Antibody edits against an Acetobacter FluMu domain protein

The target is the Mu-like prophage FluMu N-terminal domain-containing protein from Acetobacter, possibly a single domain of it. Its site spans a helix, neighbouring strands and loops.

Target sequence: MATPPKKPEIDPALEDAKKAFEGSVAVTSNGHDCVVRPGEIIVICRDPGFRRAGIEHKAMKVYKPGELKKHQLETLRTEPKLEIIEVG

Starting antibody Fv: VH: QITLKESGPTLVKPTQTLTLTCTFSGFSLSNPYLGVSWIRQPPGKALEWLASINHLSNVFNNPSLKSRLTVTKDTSKNQVVLTMTNMDPVDTATYYCARIFSILAGPMGLDVWGQGTLVTVSS VL: DIQMTQSPSSLSTSVGDRVTITCRASQGFRNNVAWYQQKPGKAPKLLIYANDILLSGVASRFSGSGSGTDFTFTISSLQPEDVATYFCQQRSLGILTFGQGTKLEIK

The predicted pose of the binder on its target:
Amino acid sequence: MATPPKKPEIDPALEDAKKAFEGSVAVTSNGHDCVVRPGEIIVICRDPGFRRAGIEHKAMKVYKPGELKKHQLETLRTEPKLEIIEVG
Amino acid sequence: QITLKESGPTLVKPTQTLTLTCTFSGFSLSNPYLGVSWIRQPPGKALEWLASINHLSNVFNNPSLKSRLTVTKDTSKNQVVLTMTNMDPVDTATYYCARIFSILAGPMGLDVWGQGTLVTVSS
Amino acid sequence: DIQMTQSPSSLSTSVGDRVTITCRASQGFRNNVAWYQQKPGKAPKLLIYANDILLSGVASRFSGSGSGTDFTFTISSLQPEDVATYFCQQRSLGILTFGQGTKLEIK
């Protein structure tokens, strides 16, 4: 006779982490990795050291909401040397 | 309640191989978000990560120690085993095992630690 | 390889003071720094992961911030029980690296 299944034990730290990263994406590019959370922006530059919008761009950088000013982001969106992913 | 405990010899002679067992409870290495790591700390000095093993038995090693380390697991026994070859007096340290949790393909932190075991390497 | 440099190496201050500890990664691009507290004779305790997320049950006076290469750990109002050594830690491609630690004492 099979025993009834036990209730799963709750792991609050793990469950809190899963919720905190809901909607996030992992990005791996050119030997770098990071996690981008909703509302964040990742800027990838194929020519590190290139300057645009007052920023010296690295190969990859994640920006928090509001860290890029509106005019900076508008400028960066039009730059052919940059790839920009805005996570919603 | 999540616990981990290190067991093995506390005195090892130079050139010998150290084998430590981490026995844990309250979680399973069949969980894809969880793993076990080994960390050591020489008396009065900084923490040094040694290795981690995940649910798929993939092992990540400290590159400076890679040739000396082997990590295996037995998921059914809730055990992880560290083997470190060619021990030297500079390897004298407290050895910890700890649970590591990962979200989105990367470790986030070592959230539960064992009490540690002091291993002395001396002739 | 990535190195983590903490400053200061030690700090002595008064109960109620704001405490700031910094970690600098030798290479930028990481957004997953963890902070640990270690009291004498005890295993480290995780306080903060992913730069700024407090582990459940950790006091709200602890906080973290930073991005790129520069990361900051703050105790808003030092309590007697906060006397400890604090370590930062980051990961890159499965490899973990700890800072050298900051010993915090009360005057």
């Amino acid at each position: 006779m099979a025993t009834p299944p036990k209730k799963p034990e709750i792991d609050p730290a793990l469950e809190d982490a899963k919720k905190a990263f809901e909607g996030s994406v992992a990005v791996t590019s050119n030997g770098h990795d990071c996690v981008v959370r909703p509302g964040e922006i990742i800027v990838i530059c194929r020519d590190p050291g290139f300057r645009r919008a007052g920023i010296e761009h690295k190969a990859m950088k994640v920006y928090k909401p509001g860290e890029l000013k509106k005019h900076q982001l508008e400028t960066l969106r039009t730059e052919p040397k940059l790839e920009i992913i805005e996570v919603g | 309640q999540i616990t981990l405990k290190e067991s093995g010899p506390t005195l090892v002679k130079p050139t010998q191989t150290l084998t430590l067992t981490c026995t844990f409870s309250g979680f399973s290495l069949s969980n894809p978000y969880l793993g076990v790591s080994w960390i050591r700390q020489p008396p009065g000095k900084a923490l040094e990560w040694l290795a981690s093993i995940n649910h798929l038995s993939n092992v990540f090693n400290n590159p400076s120690l890679k040739s000396r380390l082997t990590v295996t697991k037995d998921t059914s026994k809730n055990q992880v085993v560290l083997t470190m070859t060619n021990m030297d007096p500079v390897d004298t340290a407290t050895y910890y095992c700890a649970r590591i949790f990962s979200i989105l393909a990367g470790p986030m932190g070592l959230d539960v630690w064992g009490q540690g075991t002091l291993v002395t390497v001396s002739s | 390889d990535i190195q983590m440099t903490q400053s200061p190496s030690s700090l002595s201050t008064s109960v109620g003071d704001r405490v700031t500890i910094t970690c600098r990664a030798s290479q930028g691009f990481r957004n997953n720094v963890a902070w640990y507290q270690q009291k004498p004779g005890k295993a480290p305790k995780l306080l903060i992961y992913a730069n700024d997320i407090l582990l459940s049950g950790v006091a709200s006076r602890f906080s973290g911030s930073g991005s790129g290469t520069d990361f900051t750990f703050t105790i808003s109002s030092l309590q007697p029980e906060d006397v400890a050594t604090y370590f930062c830690q980051q990961r890159s491609l499965g490899i973990l690296t700890f800072g050298q630690g900051t010993k915090l004492e009360i005057k």

All structures and binding effects here are computed rather than measured. Binder residues are marked VH or VL, unmarked residues are the target's, and each chain is numbered sequentially. Every variant is compared with the best design so far, initially the starting Fv, and only predicted improvements carry forward.

VL S92 only grazes target D33. Is the VL S92R variant a stronger binder than the start? No, it is predicted to be equivalent. The arginine hydrogen-bonds to the backbone of G31, without evident benefit.

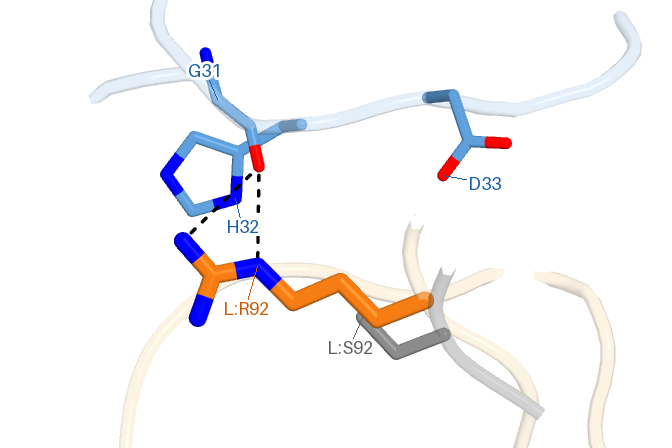
VL S92R near target G31, H32 and D33, with the old side chain gray, the new one orange and target residues blue. Here and below, any dashes link polar atoms that lie close in one sampled model; the text follows the consensus of the predictions, so the two can differ.

VH I103 rests against A17, K18 and F21 on the target helix. Would VH I103Q hurt binding? No, little effect is expected. Glutamine keeps A17 and F21 but lets go of K18, suggesting that this contact is dispensable.

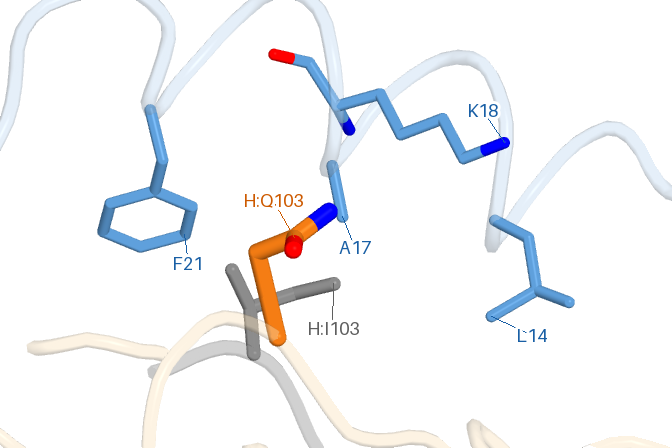
VH I103Q with target L14, A17, K18 and F21.

VH R99 forms a salt bridge with target D11. Would skipping VH R99G mean missing a better binder? No, predicted binding falls sharply. The variant cannot be placed reliably on the target. Glycine removes the charge that pairs with D11 and may also loosen the base of CDR-H3.

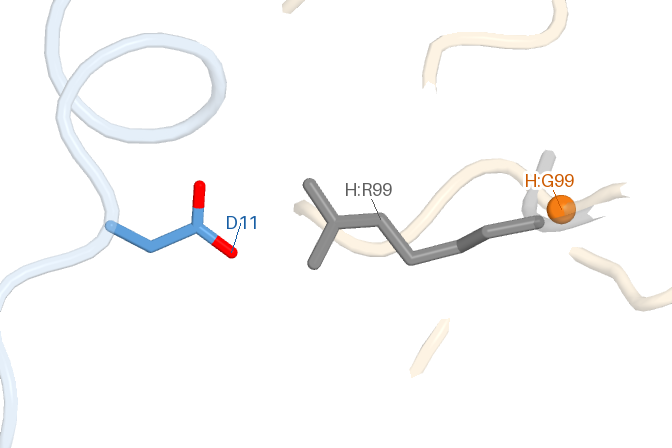
VH R99G, laid onto the earlier design's pose, with target D11.

VH F101, in CDR-H3, leans on target A17. Is VH F101I a stronger binder than the best design so far? Yes, it is predicted to be stronger, and the edit is kept. Isoleucine meets A13 and L14 instead, while VL Y49 leaves A17. The smaller, branched hydrophobic side chain probably fits this part of the helix better.

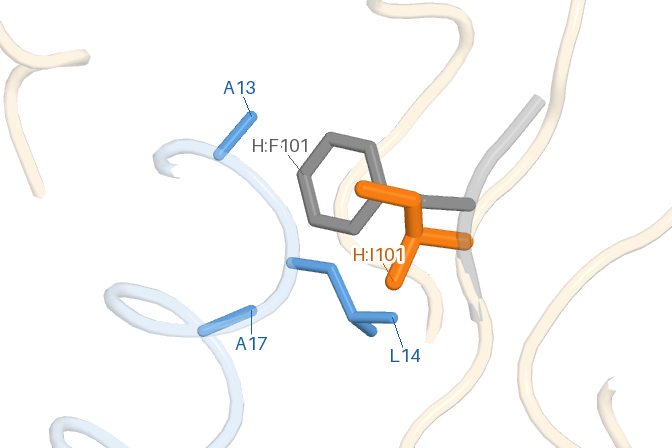
VH F101I beside target A13, L14 and A17.

VH Y33, in CDR-H1, lies against target L14 and K18. Would VH Y33Q weaken binding? No, the prediction is about the same. Glutamine touches the same residues, so the aromatic ring seems unnecessary.

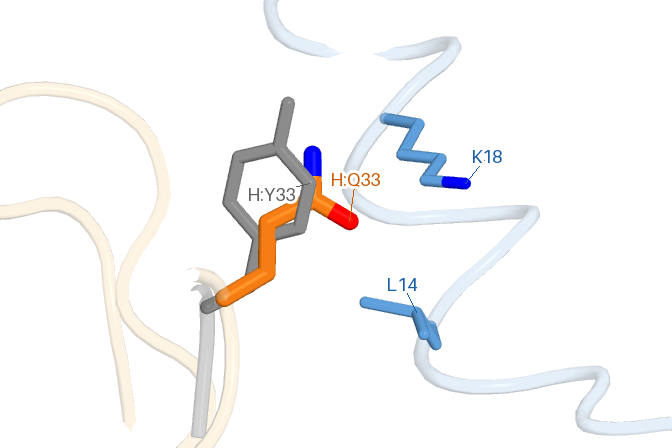
VH Y33Q with target L14 and K18.

VH M108 now contacts target A17. Would leaving out VH M108F forfeit a better binder? No, modelled binding is much the same. Phenylalanine also sits against A17, apparently trading one bulky hydrophobic group for another.

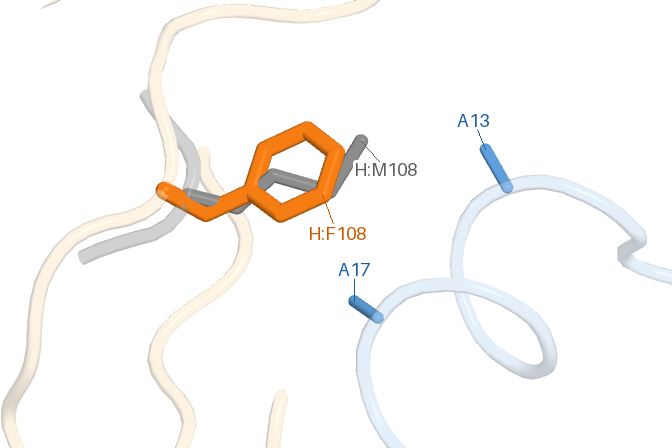
VH M108F near target A13 and A17.

VL F29, in CDR-L1, nestles against target H32, C34 and M60. Does the VL F29R variant bind more strongly? No, it is predicted to be weaker. Arginine touches and hydrogen-bonds to H32 but gives up C34 and M60. These nonpolar, sulfur-containing side chains likely suit an aromatic ring better than a charged group.

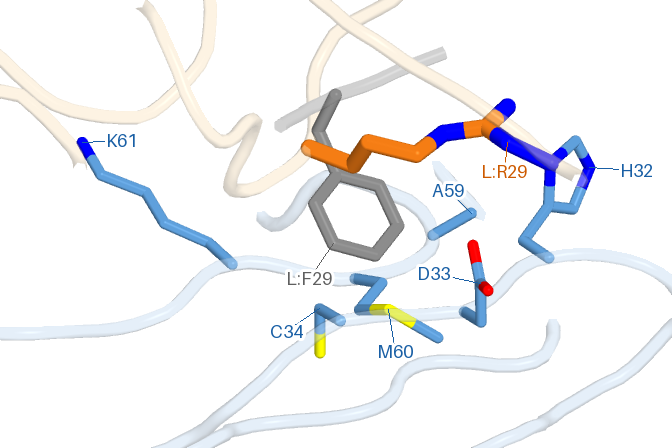
VL F29R among target residues including H32, C34 and M60.

VL A50, in CDR-L2, touches target F21. Would VL A50K hurt binding? Yes, it is predicted to hurt. Lysine keeps F21 and hydrogen-bonds to the V35 backbone, but it also presses against R37. Repulsion between the positive charges plausibly outweighs the added contacts.

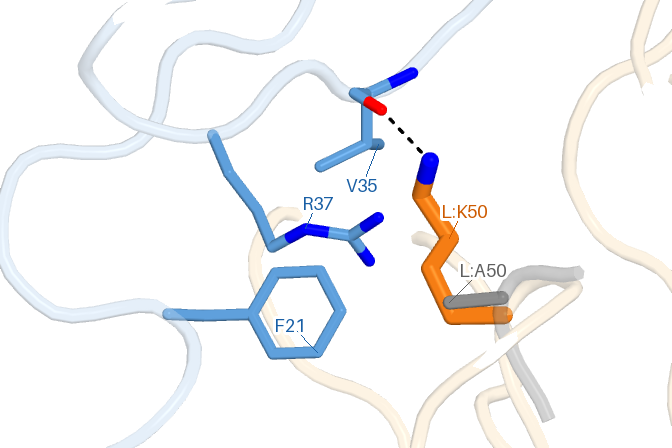
VL A50K with target F21, V35 and R37.

VH G106, in CDR-H3, only brushes target F21 and V35. Would passing over VH G106I mean missing a better binder? Yes, predicted binding improves, and the edit carries forward. Isoleucine covers A26, D33, C34 and V35 on the target strands. Nearby contacts shift, and VL N31 loses its hydrogen bond to V35. The gain probably comes from filling space that glycine leaves empty.

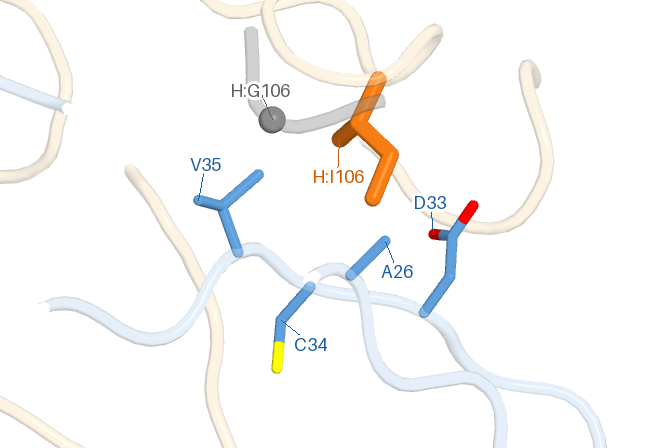
VH G106I beside target A26, D33, C34 and V35.

VL L93, in CDR-L3, lies along target G31, H32 and D33, with a backbone hydrogen bond to D33. Is VL L93T a stronger binder? No, computed binding is weaker. Threonine hydrogen-bonds to the G31 backbone but loses leucine's packing and the bond to D33. It may be too short to cover this stretch.

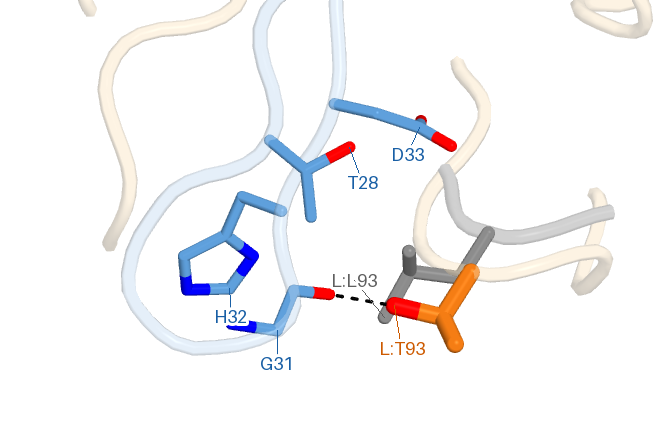
VL L93T with target T28, G31, H32 and D33.

VH I101 sits against target A13 and L14. Would VH I101K harm binding? Yes, a large loss is predicted. No dependable bound arrangement emerges, so the new contacts are unknown. Both phenylalanine and isoleucine fare better here, which suggests that burying a charge against this nonpolar patch is costly, even with D11 nearby.

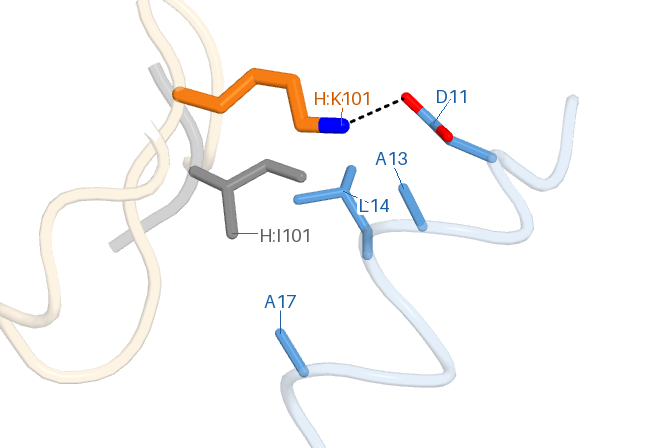
VH I101K near target D11, A13, L14 and A17.

VL I53 rests on target F21. Would setting aside VL I53V lose a better binder? No, it is expected to bind about as well. The shorter valine only skims F21 and R37, so close packing here seems to matter little.

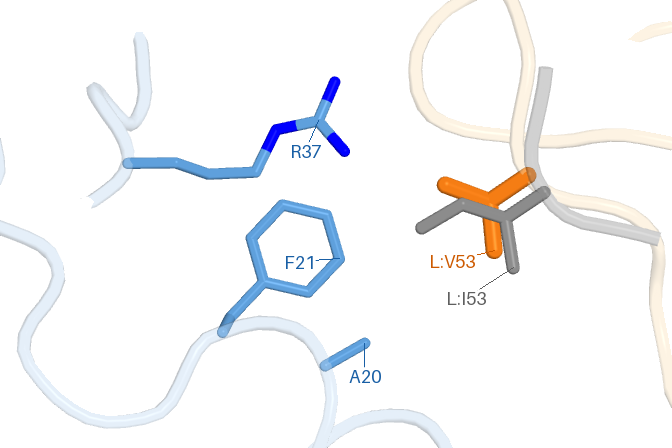
VL I53V with target A20, F21 and R37.

VH N31 scarcely reaches target L14. Would VH N31D hurt binding? No, no real effect is predicted. Aspartate stays just as marginal to L14, probably leaving its charge in solvent.

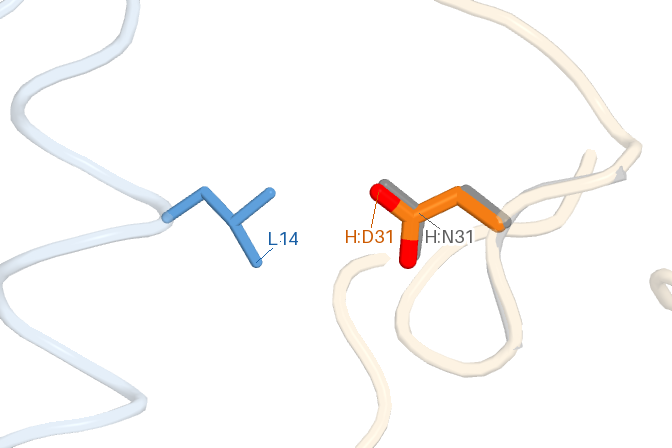
VH N31D beside target L14.

VH M108 at this stage contacts target F21. Is the VH M108P variant stronger than the best design so far? No, it is modelled as weaker. Proline loses F21 and hardly reaches A17, while VH I103 leaves V35 and VH L104 leaves A26. VL N31 and VL Y49 gain contacts, apparently too little to compensate. Proline lacks the reach of methionine or phenylalanine and may distort CDR-H3.

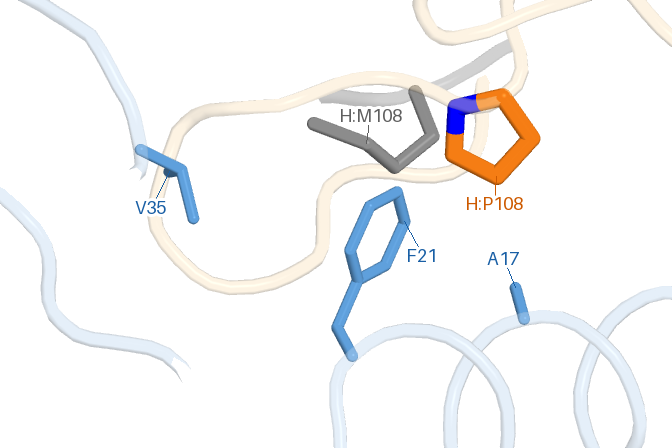
VH M108P with target A17, F21 and V35.

VL N51, in CDR-L2, has no consistent contact with the target. Would omitting VL N51D mean missing a better binder? Yes, it is predicted to bind better, and the edit is kept. Aspartate forms a salt bridge with K64. Elsewhere, VL F29 and VL N32 gain hydrogen bonds to the backbones of V62 and V35, respectively, although VL R30 comes near the like-charged K64. The new charge pair likely helps seat VL against the strands.

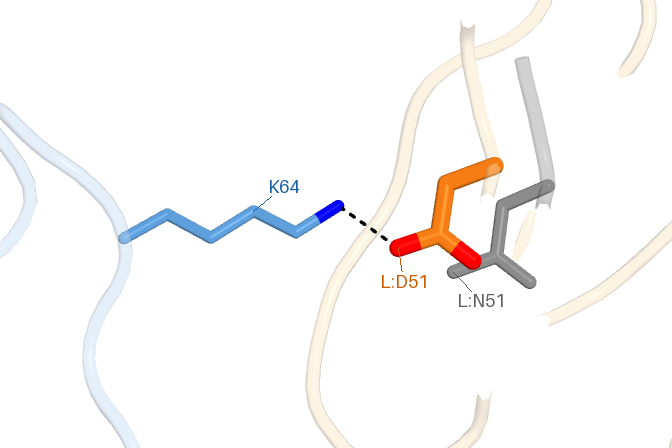
VL N51D beside target K64.

The best design overall combines VH F101I, VH G106I and VL N51D. It is predicted to bind far better than the start, with a confidently modelled interface.

Final sequence: VH: QITLKESGPTLVKPTQTLTLTCTFSGFSLSNPYLGVSWIRQPPGKALEWLASINHLSNVFNNPSLKSRLTVTKDTSKNQVVLTMTNMDPVDTATYYCARIISILAIPMGLDVWGQGTLVTVSS VL: DIQMTQSPSSLSTSVGDRVTITCRASQGFRNNVAWYQQKPGKAPKLLIYADDILLSGVASRFSGSGSGTDFTFTISSLQPEDVATYFCQQRSLGILTFGQGTKLEIK

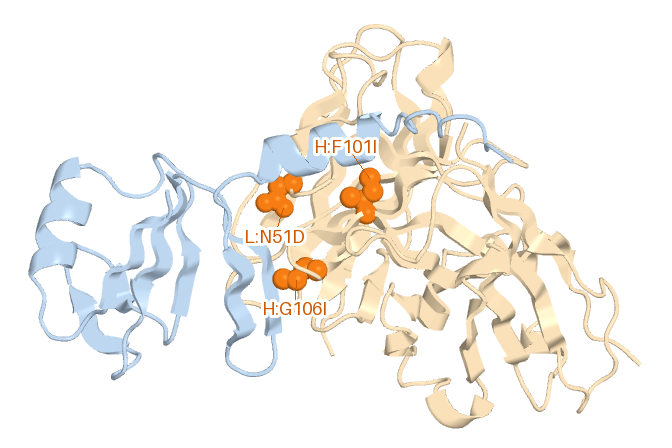
The whole final complex, with the target pale blue, the binder pale orange and side chains that differ from the start as orange spheres.

Against this target, the predictions favor hydrophobic packing across both helix and strands. In CDR-H3, that means isoleucine at VH 101 against A13 and L14, isoleucine at VH 106 over A26 and D33 to V35, and a bulky nonpolar side chain at VH 108. VL contributes an aromatic ring at VL 29 against C34 and M60, and leucine at VL 93 along G31 to D33.

Around that packing, the predictions favor complementary charges: VH R99 facing D11 and VL D51 facing K64. VL D52 also pairs with R37, and VL R91 with D33, though no variant tests them. The edits at VH 31, VH 33, VH 103, VL 53 and VL 92 make little predicted difference.

The changes to avoid are glycine at VH 99, proline at VH 108, a short polar residue at VL 93, and positive charge at VH 101, VL 29 or VL 50. In these models, a new hydrogen bond does not make up for lost hydrophobic packing at VL 29 or VL 93.